Stepwise Design of an Antibody Fv Against a Paenibacillus DNA-Binding Protein

The target, a Paenibacillus DNA-binding protein or one domain of it: MLSRNELPNNLTAKNIHDFTNIKLRTVYDLMNKSPERGGIPDVFKIGKPLYAPRESFLRWWDEQQEVGRLHKTS

The starting antibody Fv, with heavy and light variable domains: VH: QVQLQQSGPELVRPGASVKISCKASGYTFTDHIMNWVKQRPGQGLEWIGWIMPRYDVAKYNEKFKGKATLTVDKSSSTAFMQLSSLTSEDSAVYFCATRISAPFHYWGQGTTVTVSS VL: DIVMTQAAFSNPVTLGTSASISCRSSKSLESLLFGDALYWYLQRPGQSPQLLIYRASNRASGVPDRFSGSGSGTDFALRISRVEAEDVGVYYCGQSVELPLTFGTGTKLELK

Folding the sequences together gives this model.
């Protein structure tokens, strides 16, 4: 299991998958979803891949563990 | 061994404020959200809010906005809750509770606040 | 707000027999990340609440195997086989699907 200290400063979808065990497809969906709808905040793009800043992602992840804001798809 | 040690009982007058502490040990304080819960006799358990110590960011139950203020001191691994403009409705036992496997996994011993005229 | 409904009292039980405590939510507790975000707590007289069951069916560390949780969606139950005197207290269910976090009103377990 990957620790918080082992995470890079900017996370790819694979980094998030490896840390959370959320399926990679779902991670991409969360990175493309607006924060207001429960998506990962502050996602940005440099070239092809999407990135989430480490601290933005960890804050989001901590909230998901306390509150399951993400409901199954309607 | 996770432990949450709360400050002692408070007897206060209406209109005053009180600040309750919750000192954490046995885990990394900044890794886990700290919740606060109110229990009045016959009223069950009410979630007041939570604070994320890593970010010093709080969220509140709308019912307690303006009543409760949550803060932390990371250097002492201590969470605080201030209750303002006290009324008899605020007389209760207040718990801190931290999350490991569940939102309210480990609980403090409770702090009794009594508001008397 | 998600309302969590419990009966105020269980039927009084004889030591060594089983008890069941129900909890119903006003909204589904299924979550993407955690399955059913339903938790059971026991508050013994004069004590702080103690976690018994997390995510509907998982026993917390140190909780005897005579406690078990079941149910999904909106209907959940806590079963206690071979009730012991130390099981007397108030049982709360709680949800973590959405804010505000909410608890049931509690079910008091009494011995005959």
């Amino acid at each position: 299991m990957l620790s918080r200290n082992e995470l890079p400063n900017n996370l790819t979808a694979k980094n998030i998958h490896d840390f959370t065990n959320i399926k990679l497809r779902t991670v991409y969906d969360l990175m493309n979803k607006s924060p207001e709808r429960g998506g990962i905040p502050d996602v940005f793009k440099i070239g092809k891949p999407l990135y989430a800043p480490r601290e933005s992602f960890l804050r989001w992840w901590d909230e998901q563990q306390e509150v399951g804001r993400l409901h199954k798809t309607s | 061994q996770v432990q949450l040690q709360q400050s002692g009982p408070e007897l206060v007058r209406p209109g005053a404020s009180v600040k309750i502490s919750c000192k954490a040990s046995g885990y990394t304080f900044t890794d886990h959200i700290m919740n606060w819960v109110k229990q009045r006799p016959g009223q069950g358990l009410e979630w007041i809010g939570w604070i994320m110590p890593r970010y010093d960011v709080a969220k509140y139950n709308e019912k307690f906005k303006g009543k409760a203020t949550l803060t932390v001191d990371k250097s002492s691994s201590t969470a605080f809750m201030q209750l303002s403009s006290l009324t008899s409705e605020d007389s209760a036992v207040y718990f801190c509770a931290t999350r490991i496997s569940a939102p309210f996994h480990y609980w403090g011993q409770g702090t009794t606040v009594t508001v008397s005229s | 707000d998600i309302v969590m409904t419990q009966a105020a009292f269980s039927n009084p039980v004889t030591l060594g027999t089983s008890a069941s405590i129900s909890c119903r939510s006003s909204k589904s507790l299924e979550s993407l990340l955690f399955g059913d975000a339903l938790y059971w707590y026991l508050q013994r007289p004069g004590q702080s609440p103690q976690l018994l069951i997390y995510r509907a069916s998982n026993r917390a560390s140190g909780v005897p195997d005579r406690f078990s949780g079941s149910g999904s969606g909106t209907d959940f139950a806590l079963r206690i086989s071979r009730v012991e005197a130390e099981d007397v207290g108030v049982y709360y269910c709680g949800q973590s699907v959405e804010l505000p976090l909410t608890f049931g009103t509690g079910t008091k377990l009494e011995l005959k």

The site centers on a helical stretch of the target, from Arg54 to Glu66, and the following loop, from Val67 to Ser74, with a few residues from earlier in the chain. All structures and binding outcomes here are computed predictions, not experimental measurements.

Numbering is sequential along each chain. Antibody residues are marked heavy or light, and unmarked residues belong to the target. Each step is compared with the baseline, the best design so far.

1. The first replacements are heavy Asp31→Gln and heavy Ile33→Arg in CDR-H1, with light Ser96→Trp in CDR-L3. The starting design has no reliable placement on the target, so the old residues have no assignable contacts. The model estimates that the trio diminishes binding. The variant is also poorly placed, leaving no structural explanation, and the baseline stands.

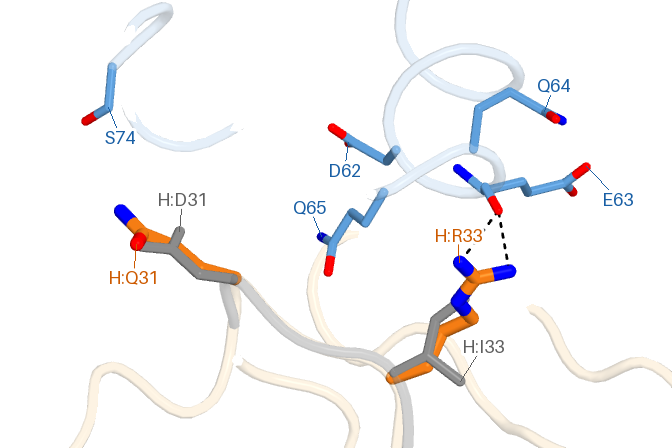
Heavy Ile33→Arg and heavy Asp31→Gln near target Asp62 to Gln65, with the old binder laid onto the new pose, old side chains gray, new ones orange and target residues blue. Only one of the repeated predictions is pictured each time, with dashes for its possible hydrogen bonds; some don't hold up in repeat predictions, and the text doesn't count them.

2. Heavy Asp31→Asn and heavy Asn35→Arg alter two CDR-H1 residues, again without known contacts. The pair is evaluated for its effect on binding, and the computed call is strongly favorable. A defined complex emerges: heavy Arg35 forms a salt bridge with Glu66, while heavy Asn31 grazes Arg4 and Asp62. The charge pair plausibly anchors the antibody, though removing an acid near Asp62 may also help. Both replacements enter the baseline.

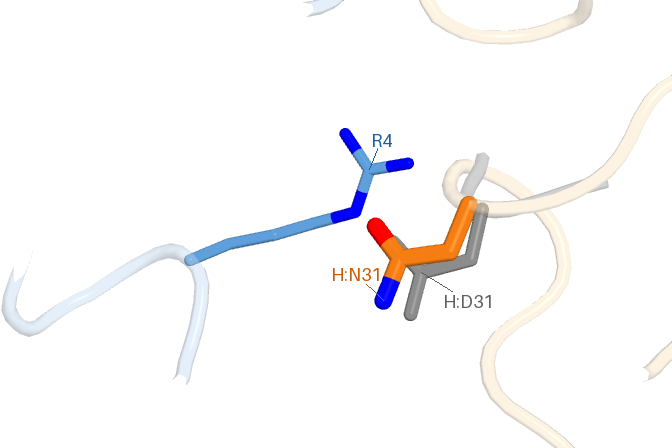
Heavy Asp31→Asn beside target Arg4.

3. Heavy Arg99→Tyr changes a CDR-H3 residue that lies against Gln65 and forms a second salt bridge with Glu66. Light Ser31→Met changes a CDR-L1 residue resting on Gly68. Together they appear highly detrimental to predicted binding. The complex is no longer reliably placed, perhaps because tyrosine cannot pair its charge with Glu66 or because methionine crowds the loop. Neither is kept.

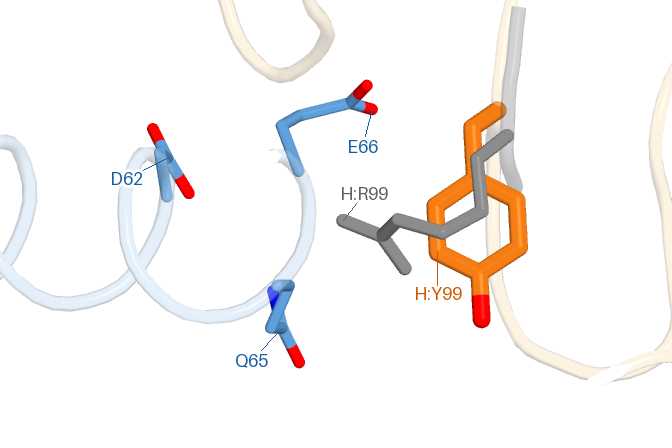
Heavy Arg99→Tyr with target Asp62, Gln65 and Glu66.

4. Light Ser31→Ala revisits the contact with Gly68, and light Leu99→Phe enlarges a CDR-L3 residue packed on Val67. Upon these replacements, the complex is predicted to form less readily. The alanine still meets Gly68, the phenylalanine reaches Glu63, Val67 and Arg69, and new hydrogen bonds form to His71 and Lys72. However, heavy Arg99 loses its salt bridge with Glu66, which may outweigh these gains. The baseline is unchanged.

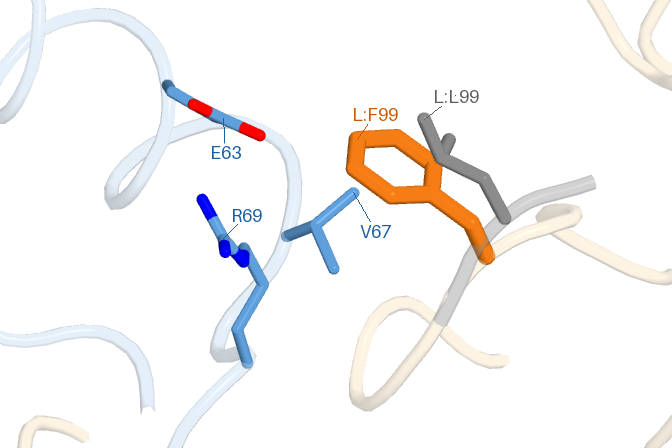
Light Leu99→Phe among target Glu63, Val67 and Arg69.

5. Heavy Tyr55→Trp replaces a CDR-H2 residue that hydrogen-bonds to Glu55 and packs on Arg59. Light Ser96→His replaces one whose backbone bonds to that of Gly68. The pair strengthens modelled binding. Both residues retain the old contacts, while the tryptophan also covers Leu58 and the histidine bonds to the Glu66 backbone. Heavy Arg54 gains a salt bridge with Glu55, although it also approaches the target's own Arg54. Extending contacts while preserving hydrogen bonds probably explains the gain, and both replacements are carried forward.

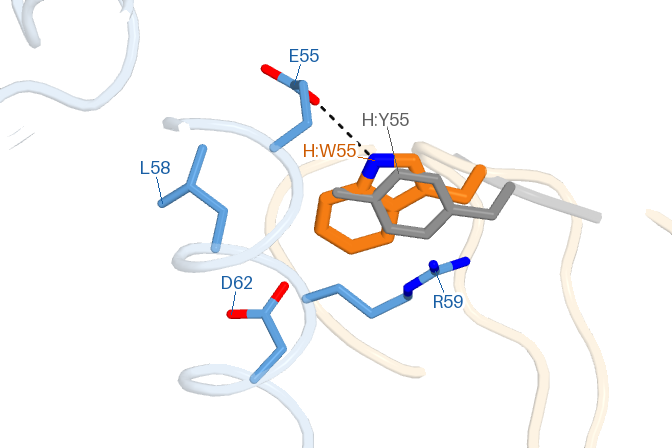
Heavy Tyr55→Trp with target Glu55, Leu58, Arg59 and Asp62.

6. Heavy Trp50→Lys removes a CDR-H2 ring lying on Glu66 and Val67, and light Glu30→His changes a residue that only brushes Arg69. Built from the baseline, this variant is predicted to be much the weaker binder. The histidine remains peripheral. The lysine forms a salt bridge with Glu63 but leaves Val67, and hydrogen bonds from heavy Trp55 to Glu55 and heavy Arg99 to Gln65 disappear. A new charge pair seems a poor substitute for broad aromatic packing. The variant is dropped.

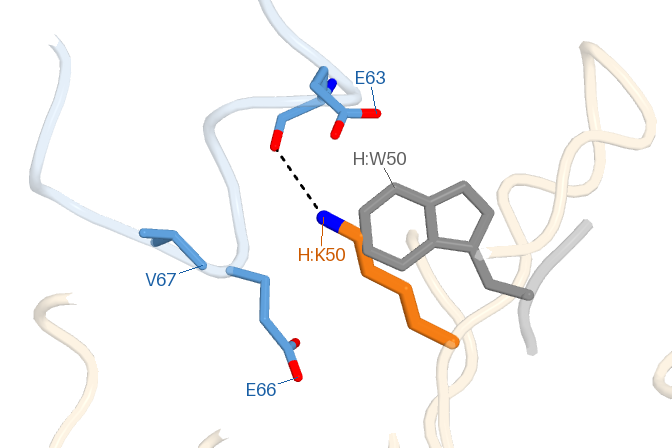
Heavy Trp50→Lys near target Glu63, Glu66 and Val67.

7. Heavy Asn31→Met alters a slight contact with Arg4 and Asp62, while heavy Arg99→Pro removes a side chain that packs on and hydrogen-bonds to Gln65. The model estimates that the pair sharply diminishes binding. The methionine finds no lasting partner, and the proline scarcely reaches Glu66. Proline lacks arginine's reach and charge and may also distort CDR-H3, making it the likelier cause. The baseline stands.

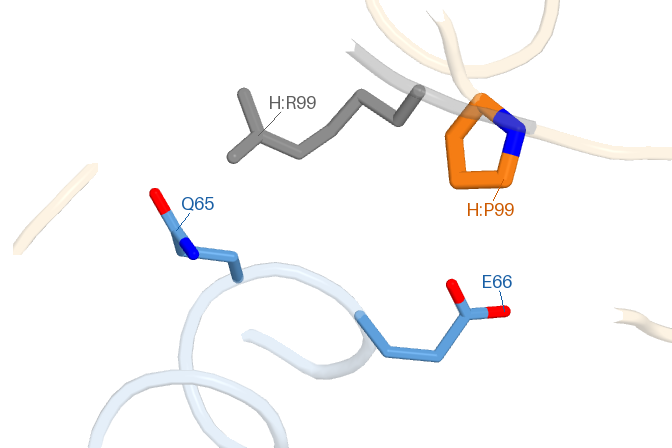
Heavy Arg99→Pro beside target Gln65 and Glu66.

8. The replacements are heavy Val57→Ile, light Leu32→Arg and light Ala37→Leu. Heavy Val57 grazes Arg59, light Leu32 packs on Gly38 and shares a backbone hydrogen bond with Gly68, and light Ala37 has no steady partner. On evaluation, the computed call for binding is favorable. The isoleucine still grazes Arg59, the leucine brushes Val67 and Gly68, and the arginine sits near the like-charged Lys33. These contacts explain little, so the benefit may lie elsewhere: heavy Trp50 and heavy Lys59 now pack on Leu70, and light Asp1 pairs with Lys72, although heavy Lys59 gives up a salt bridge with Glu63. All three join the baseline.

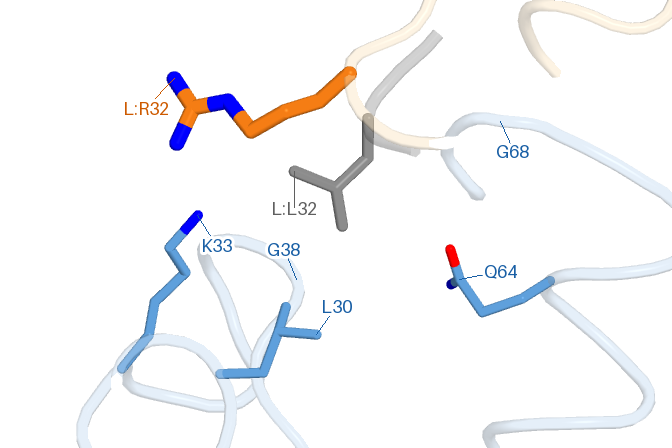
Light Leu32→Arg with target Leu30, Lys33, Gly38, Gln64 and Gly68.

9. Light Leu33→Asn changes a CDR-L1 residue packed on Ile22, and light Val97→Ile changes a CDR-L3 residue whose backbone bonds to Gly68 and Arg69. The combination appears very detrimental to modelled binding. The asparagine holds no steady contact, the isoleucine keeps only the Arg69 bond, and light Phe34 leaves Trp61. A polar amide probably suits this hydrophobic patch poorly, and the larger isoleucine may disturb the backbone pairing. Both are discarded.

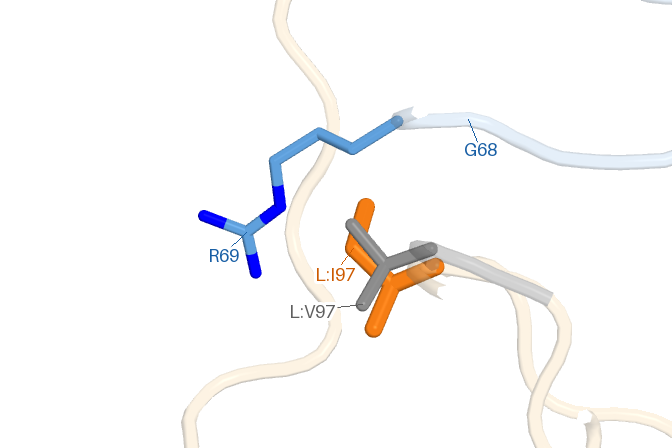
Light Val97→Ile alongside target Gly68 and Arg69.

10. Heavy Phe104→Lys and heavy His105→Glu change two CDR-H3 residues with no consistent target contact. Upon these replacements, the complex is expected to form more readily. Neither new residue engages the target. Light Leu33 gains packing on Trp60, while heavy Ile33 leaves Asp62 and heavy Arg99 loses contacts with Gln65. The contacts do not explain the result, which may reflect an indirect change in loop shape. Both replacements are retained.

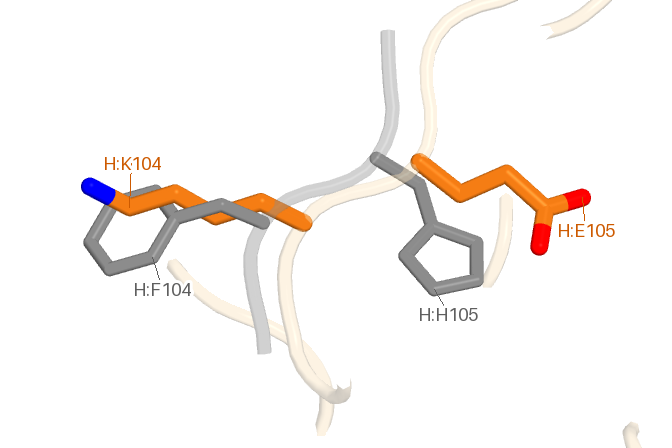
Heavy Phe104→Lys and heavy His105→Glu, with no target residue close enough to be drawn.

11. Heavy Arg35→Asn and heavy Arg99→Asn replace the two arginines that form salt bridges with Glu66, the latter also bonding to the Gln65 backbone. The pair greatly weakens predicted binding. No dependable arrangement remains, presumably because short, neutral amides can neither reach the glutamate as well nor balance its charge. The baseline keeps both arginines.

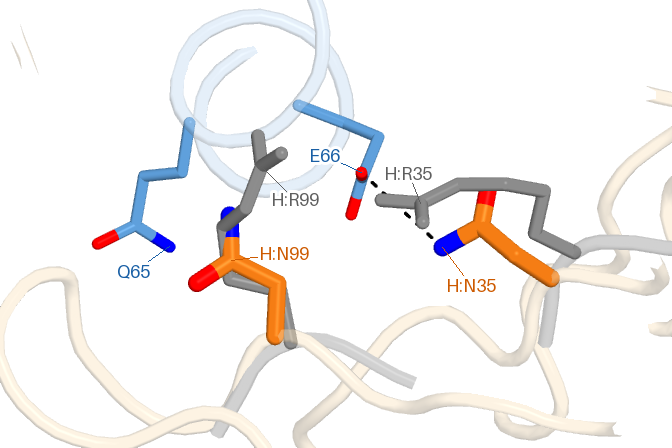
Heavy Arg99→Asn and heavy Arg35→Asn near target Gln65 and Glu66.

12. Heavy Arg35→Asn, at the Glu66 salt bridge, is now combined with light His96→Thr, at a residue bonded to the backbones of Glu66 and Gly68. Derived from the baseline, this variant is by far the weaker binder in the prediction. Its placement is uncertain even with heavy Arg99 present. One arginine may be insufficient, although losing the histidine could also contribute. Neither replacement is adopted.

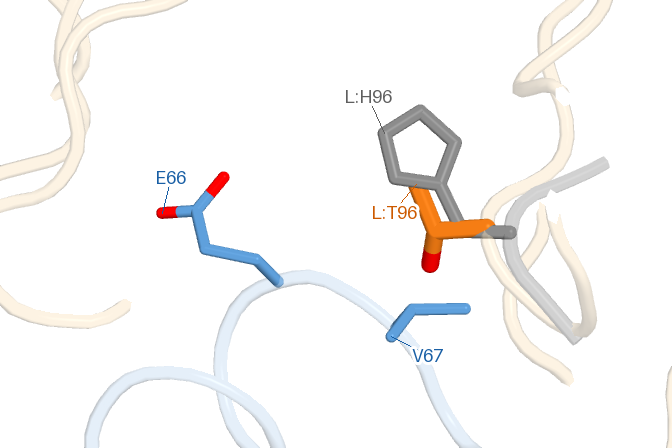
Light His96→Thr beside target Glu66 and Val67.

13. Heavy Trp50→Phe shrinks the ring covering Glu66, Val67 and Leu70, while heavy Met52→Lys replaces a residue packed on Arg59 and Glu63. The model estimates that these replacements greatly diminish binding. The antibody sits differently, with the phenylalanine touching only Val67 and the lysine forming a salt bridge with Glu63. As in step 6, pairing with Glu63 apparently fails to compensate for lost packing. The baseline is unchanged.

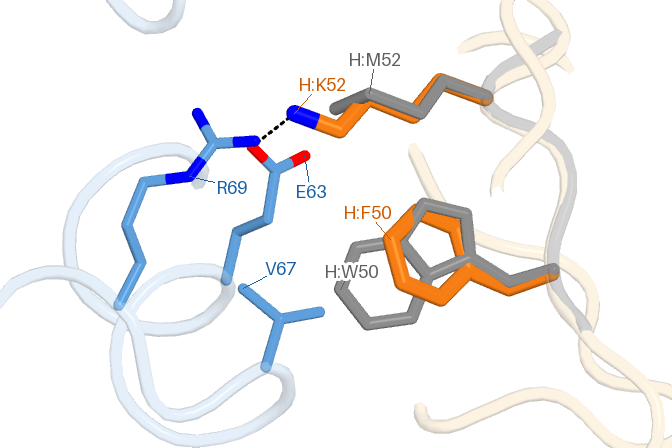
Heavy Trp50→Phe and heavy Met52→Lys with target Glu63, Val67 and Arg69, the old binder laid onto the new pose.

14. Heavy Arg35→Gly deletes a side chain paired with Glu66, and light Pro100→Thr changes a CDR-L3 residue that just reaches Lys72. The computed call for their effect on binding is strongly unfavorable. The complex again lacks a reliable placement. Loss of heavy Arg35 is the likely cause, being shared with steps 11 and 12, though it is never tested alone. The variant is set aside.

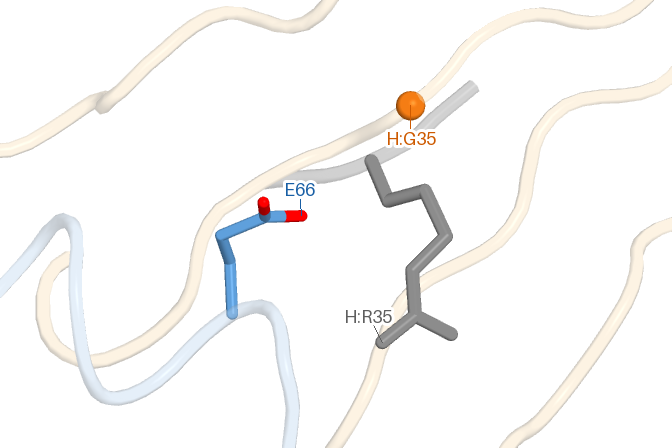
Heavy Arg35→Gly near target Glu66.

15. Light Leu33→Phe enlarges a residue nestled against Ile22, Trp60 and Gln64, and light Leu101→Met replaces one packed on Val67. The pair appears markedly detrimental to predicted binding. The phenylalanine moves to Thr26 and Leu30, while the methionine touches Glu66 and Val67. Light His96 loses its bond to the Glu66 backbone, and light Leu99 its backbone bond to Arg69. The ring may fit the leucine's niche poorly and so displace CDR-L3. Neither replacement is kept.

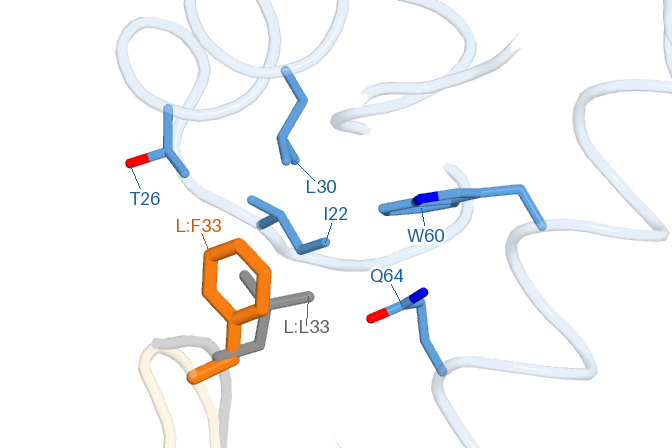
Light Leu33→Phe among target Ile22, Thr26, Leu30, Trp60 and Gln64.

The best design is the baseline from step 10, combining the replacements of steps 2, 5, 8 and 10. It has a confidently modelled interface and is predicted to bind far better than the start.

Its sequence is: VH: QVQLQQSGPELVRPGASVKISCKASGYTFTNHIMRWVKQRPGQGLEWIGWIMPRWDIAKYNEKFKGKATLTVDKSSSTAFMQLSSLTSEDSAVYFCATRISAPKEYWGQGTTVTVSS VL: DIVMTQAAFSNPVTLGTSASISCRSSKSLESRLFGDLLYWYLQRPGQSPQLLIYRASNRASGVPDRFSGSGSGTDFALRISRVEAEDVGVYYCGQHVELPLTFGTGTKLELK

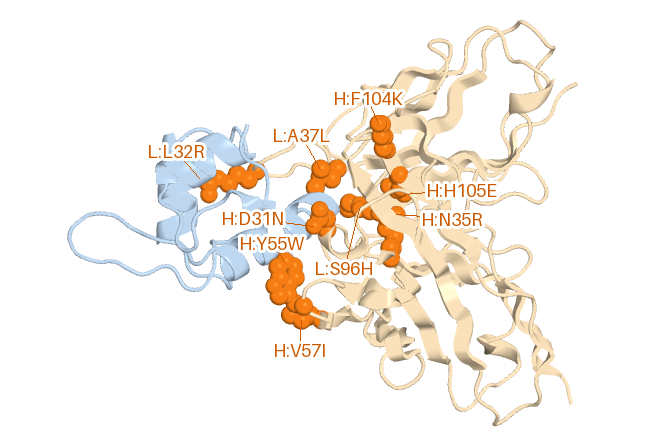
The whole final complex, with the target pale blue, the binder pale orange and side chains that differ from the start shown as orange spheres.

The predictions favor a binder that meets Glu66 with two long, positive side chains, heavy Arg35 and heavy Arg99. Around this pair they favor a broad aromatic residue, heavy Trp50, over Val67 and Leu70, and a ring that can donate a hydrogen bond, heavy Trp55, at Glu55, Leu58 and Arg59.

In the favored light chain, His96 bonds to the target's Glu66 backbone, and light His96, Val97 and Leu99 pair backbone to backbone with the target's Gly68 and Arg69. Light Leu33 supplies a medium-sized aliphatic group for Ile22 and Trp60, with light Phe34 on Trp61. At the rim, light Arg32, Glu98 and Asp1 form salt bridges with the target's Asp29, Arg69 and Lys72, respectively.

Because replacements are always made in groups, individual contributions remain inferences. With that limit, the predictions argue against removing either arginine at Glu66, trading CDR-H2 packing for a salt bridge to Glu63, putting a polar amide or an aromatic ring at light position 33, and enlarging light Val97 or light Leu99 against the target loop.